# Side-chain swaps in a minibinder against an ester cyclase

The target was an ester cyclase from Actinomycetes.

Target sequence: MTAGHTGAEAVYARYLLVLDERRWEDLGAVVHDEVTHDGRLMTREQFADLLREDVATIPDLRYELRALVVDGDHLAARLWFDCTPVRPFRGVDTRGQRVAFAEHAFYELVDGRIRSIESVVDVDAVRRQVQGG

Starting minibinder: MEMLVLTVDVKDEEEYEEFVEVVKEVAEKNGYILKRSLLSKRGKKKIMTVVLDVEDPEEAEEAILEALEEFLEEKAQ

Computed backbone of the complex, before any changes:
Amino acid sequence: MTAGHTGAEAVYARYLLVLDERRWEDLGAVVHDEVTHDGRLMTREQFADLLREDVATIPDLRYELRALVVDGDHLAARLWFDCTPVRPFRGVDTRGQRVAFAEHAFYELVDGRIRSIESVVDVDAVRRQVQGG
Amino acid sequence: MEMLVLTVDVKDEEEYEEFVEVVKEVAEKNGYILKRSLLSKRGKKKIMTVVLDVEDPEEAEEAILEALEEFLEEKAQ
């Protein structure tokens, strides 16, 4: 039986815990001082502000991991959300409706911390769910 | 409390679920708090990752690994 404490899996597990528990002051353990998010370079503090806005829009936001593939310092994840936005989400007024959707993301680590994030959120799924109302 | 992050190779999703249950049992017995578990792929390997709040990470890791090894020995009988 092989066991360890480091590697991309450990960093990502800690990252998701930080996000789920809103532990923004601990983000520096898992996110680099500067991070490129969908092609935009920002500081960790600016990235934390984006995460805070996500939680303001979706107070019950939880990050469920549905798939994680790791190759060295590269990770690909499929995240699942089942939640209730209280403000327009990605331009969609959900009218207080519970919605469920995926996010697919690629990450690159540098020195054991997230340095690059590229992601796609399935906004079409959100839109389809609210059209029935 | 301190944080223990532990990765362990698993054979498949069934073994992952079994290992998570063992970790939960060890945590309950010893007062650890299991915060998150996840399953990942790395090449052909599957990896369980668990995050726990514990008082002593070295003691907790030893307790968890011993319990997992005992589980595997019992399953093999």

All structures and binding changes described here were predicted by computation, not measured in experiments.

## Step 1: L38F/S40E/L72I

The triple swap L38F/S40E/L72I was computed to be strongly unfavorable. In the parent sequence, the binder's second strand set L38 against target A13 and L65, and S40 against target L68, while L72 in its second helix grazed target M1. The variant could not be placed reliably on the target. Larger side chains may have crowded the nonpolar patch, but no single swap could be blamed.

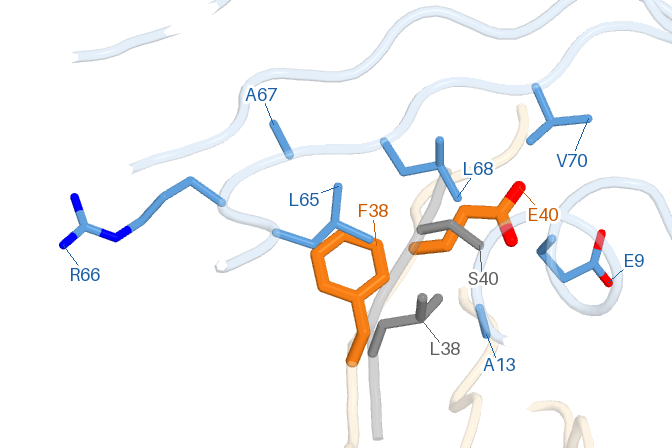
L38F and S40E near target A13, L65 and L68, with old side chains in gray, new ones in orange and target residues in blue. Each close-up shows one of several predicted models, with close polar atoms joined by dashes; the text counts only contacts that most of the models share.

## Step 2: L38I

L38I made no appreciable difference to predicted binding, and the parent sequence stayed. Isoleucine met target A13 and L65 just as leucine had, suggesting that this patch accepted either shape of a medium-sized nonpolar side chain.

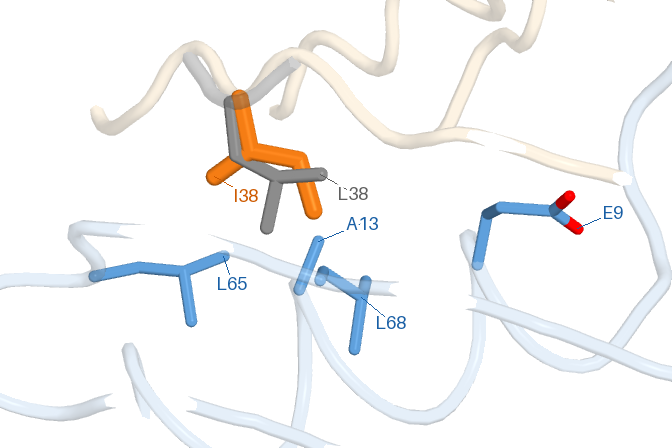
L38I beside target E9, A13, L65 and L68.

## Step 3: L6I

In the binder's first strand, L6I was computed to be neutral and was not kept. Leucine had only skimmed target A3, G4 and H5, whereas isoleucine rested against A3. That closer contact brought no evident benefit.

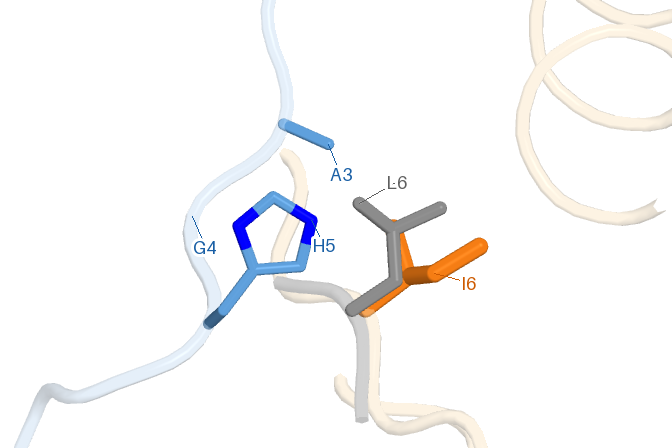
L6I alongside target A3, G4 and H5.

## Step 4: V51E

The computed effect of V51E, in the third strand, was strongly unfavorable. Glutamate still touched target A13, as valine had, but the surrounding contacts shifted: binder L38 traded target A13 for L68, and binder M3 replaced K35 against target L17. A likely cost was putting a charge on a nonpolar surface, where it would shed water without gaining a partner.

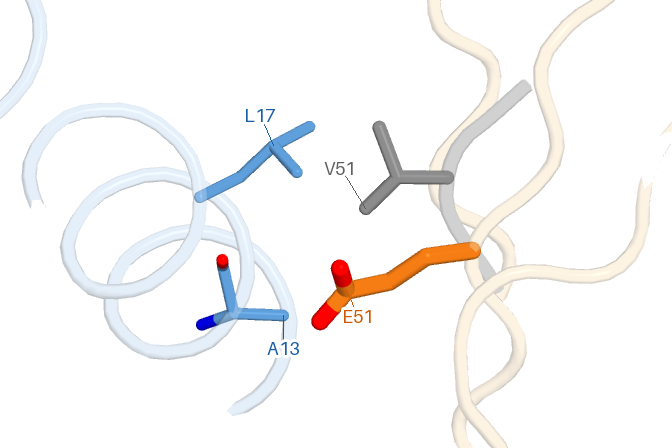
V51E with target A13 and L17.

## Step 5: L39P

L39P was computed to be unfavorable. Leucine had only brushed target L68, and proline did little more with target L65 and L68, so direct contacts did not explain the result. Proline lacks a backbone NH and may have distorted the second strand, close to where binder K41 formed backbone hydrogen bonds with target L68 and V70.

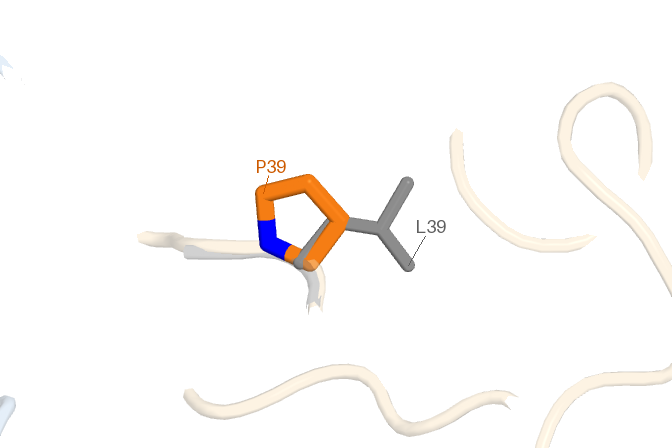
L39P, with no target residue near enough to be drawn.

## Step 6: F19M

Predicted binding was essentially unchanged by F19M in the first helix, and the swap was dropped. Phenylalanine had lightly touched target M1, while methionine found no lasting partner. A salt bridge appeared between binder D53 and target R23, without a net gain.

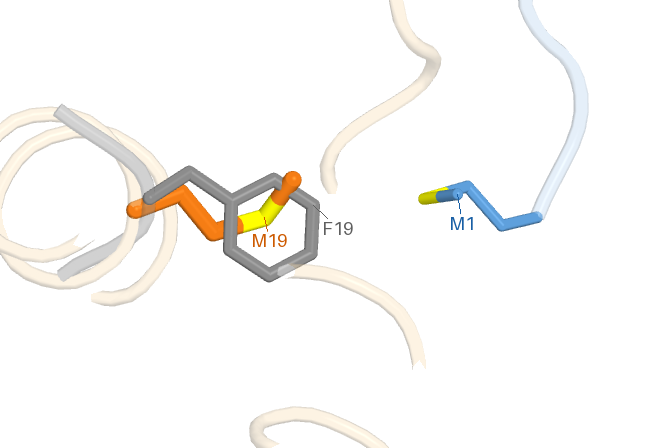
F19M and target M1.

## Step 7: D9N

D9N came out neutral in the computation, so aspartate stayed. Both residues lay against target T2 and shared a backbone hydrogen bond with it. Because that bond involved only main-chain atoms, the charge at this first-strand position probably mattered little.

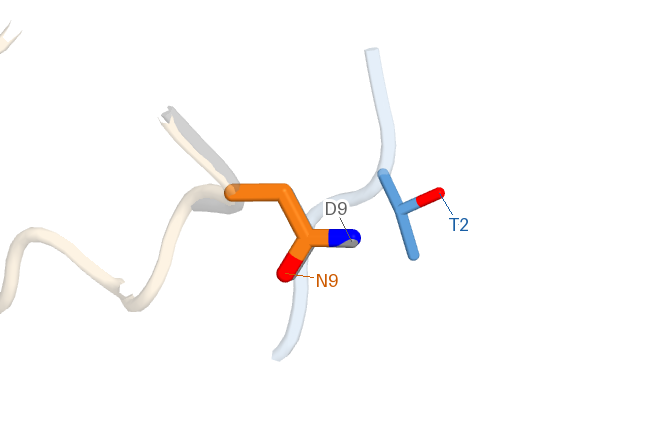
D9N next to target T2.

## Step 8: L4Y/K35N/R42Y

Together, L4Y/K35N/R42Y were computed to be highly unfavorable, and no dependable bound structure emerged. Binder L4, in the first strand, had scarcely reached target H5, but K35 and R42 in the second had formed salt bridges with target E21 and E9, respectively. Removing both positive charges was a plausible cause, though this step could not separate the three swaps.

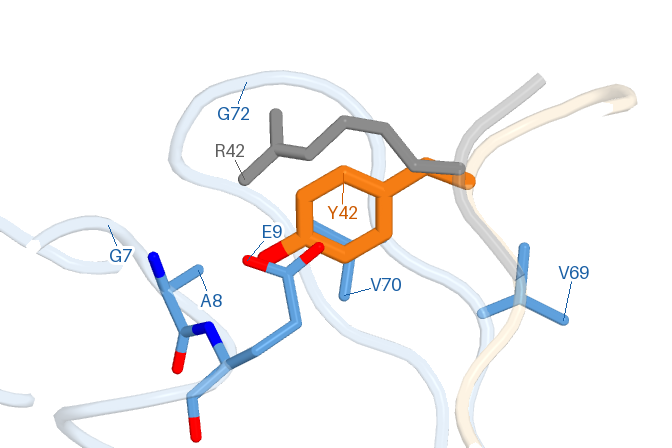
R42Y laid onto the parent sequence's pose, near target E9, V69 and V70.

## Step 9: T49I

T49I, in the third strand, was computed to be unfavorable by a wide margin. Threonine had sat against target E9 and A13, and with isoleucine the binder's placement became uncertain. The site may have lacked room for the larger side chain, or may have preferred threonine's hydroxyl.

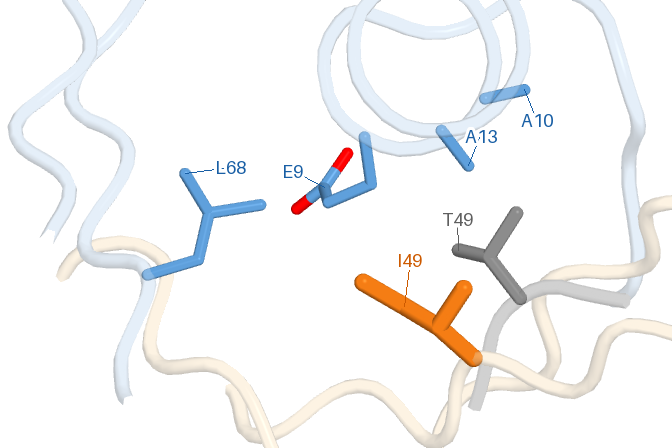
T49I among target E9, A10, A13 and L68.

## Step 10: R42M

The computation rated R42M unfavorable. Methionine gave up the salt bridge to target E9 and leaned on target V70 instead, while binder T7 gained a contact with E9. The new packing apparently could not replace the charge pair.

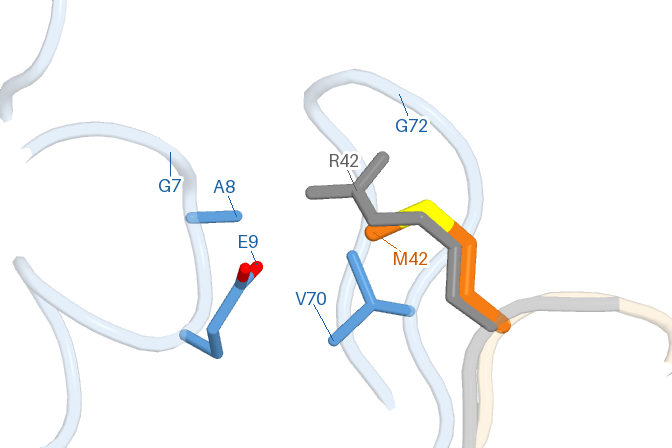
R42M near target A8, E9 and V70.

## Step 11: K35D

Reversing a charge with K35D was computed to be unfavorable. Lysine had lain along target L17 and paired with E21, despite the positive target R23 nearby. Aspartate lost both interactions and put a negative charge beside E21. Its shorter reach and the repulsion probably both contributed.

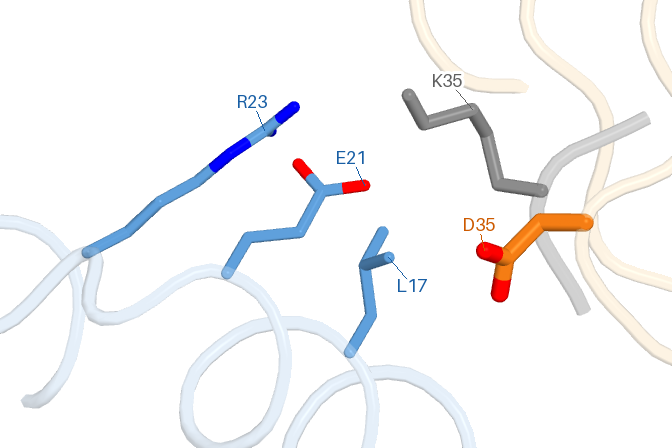
K35D with target L17, E21 and R23.

## Step 12: R36Y

For R36Y, in the second strand, the computed effect was unfavorable. Tyrosine preserved arginine's contact with target L16 and its hydrogen bond to the backbone of target Y63, but lost the contact with A13 and the salt bridge to D20. The salt bridge seemed the more important loss, since the A13 contact had also vanished in the neutral step 3.

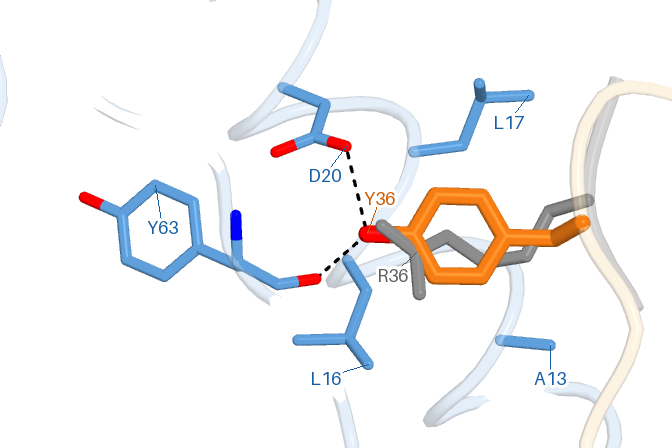
R36Y beside target A13, L16, D20 and Y63.

## Step 13: T49R

T49R was computed to be strongly unfavorable. Arginine might have paired with target E9, but no trustworthy pose was found. With both a nonpolar and a charged replacement faring badly, the simplest reading was that the space against target E9 and A13 suited a small residue.

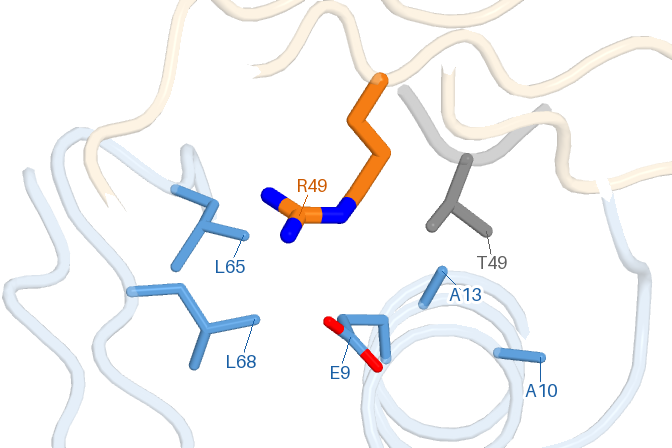
T49R among target E9, A10, A13, L65 and L68.

## Step 14: T7N

T7N, in the first strand, was computed to be favorable and entered the parent sequence. Asparagine retained the backbone pairing with target G4 and also nestled against that residue, while the side-chain hydrogen bond moved from the backbone of target G4 to that of T6. The longer amide side chain may have fitted this loop better. Elsewhere, binder L38 gained target Y12 and L68, binder V5 reached target R14, and binder R36 left target A13.

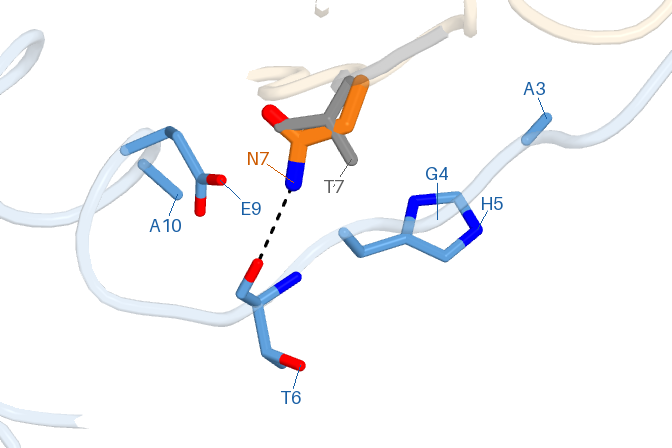
T7N alongside target G4, H5 and T6.

## Step 15: V51I

Added on top of T7N, V51I had a favorable computed effect and was carried forward. Valine had touched only target A13, whereas isoleucine also reached R14 and L17, although binder V5 lost target R14 and binder V8 lost target M1. Read alongside V51E, this suggested that the target helix rewarded broader nonpolar coverage here.

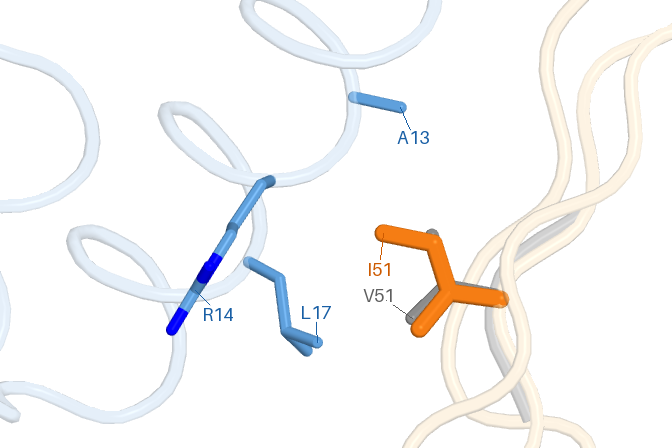
V51I against target A13, R14 and L17.

## Step 16: V5I/L38I/E69D

Compared with the T7N/V51I parent sequence, V5I/L38I/E69D was computed to be favorable, and all three swaps were kept. In the first strand, I5 held valine's contact with target A10. Binder I38 retained target A13 and L65 but lost Y12 and L68. In the second helix, D69 touched target M1 and hydrogen-bonded to its backbone, as glutamate had.

The new contacts arose elsewhere: binder L6, I47 and L65 met target A3, E9 and T2, respectively. A subtle resettling of the interface may have helped, but no swap could take individual credit, and L38I alone had been neutral in the starting design.

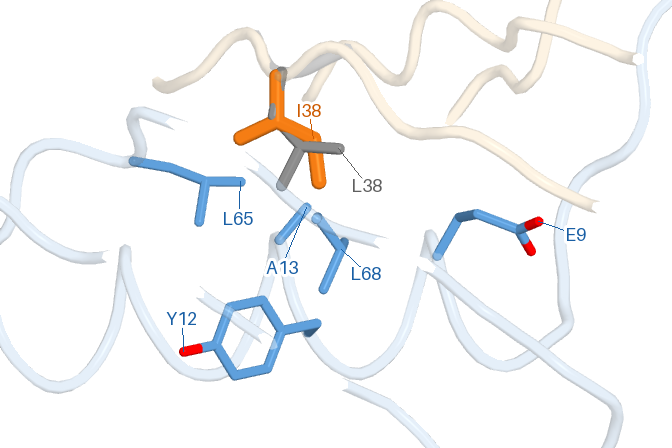
L38I with target E9, Y12, A13, L65 and L68.

## The final design: V5I/T7N/L38I/V51I/E69D

The design from step 16 was the best overall, and its combined swaps were computed to be strongly favorable relative to the start.

Final sequence: MEMLILNVDVKDEEEYEEFVEVVKEVAEKNGYILKRSILSKRGKKKIMTVILDVEDPEEAEEAILEALDEFLEEKAQ

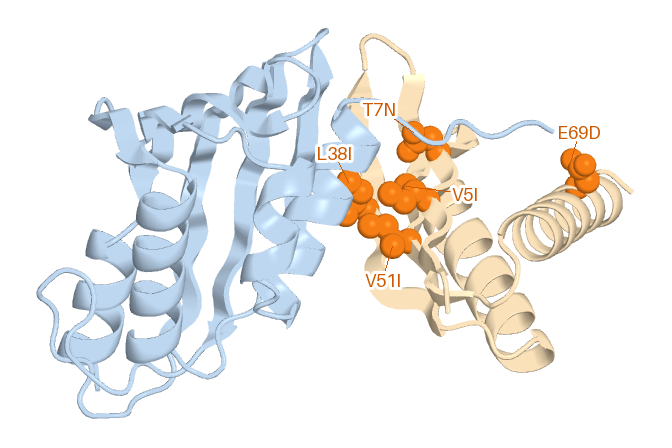
The final complex, with the target in pale blue, the binder in pale orange and side chains that differ from the start as orange spheres.

## What this target wants from a binder

The predictions favored medium-sized nonpolar side chains over the target helix around A13. Isoleucine at binder position 51 extended that coverage to target R14 and L17, and position 38 accepted leucine or isoleucine. Position 49 did best as the small threonine.

Around this patch, the predictions favored long, positive side chains, with binder K35, R36 and R42 pairing with target E21, D20 and E9. Backbone hydrogen bonds tied binder K41 to target L68 and V70, and binder position 7 to target G4. Asparagine was preferred over threonine at position 7, where it also reached the backbone of target T6. The binder's second helix covered the same N-terminal loop through E61, L65, L68 and D69, though none of these was tested alone.

The changes to avoid, according to the predictions, were a negative charge at binder position 51, extra bulk at 49, proline at 39, and loss or reversal of the positive charges at 35, 36 and 42.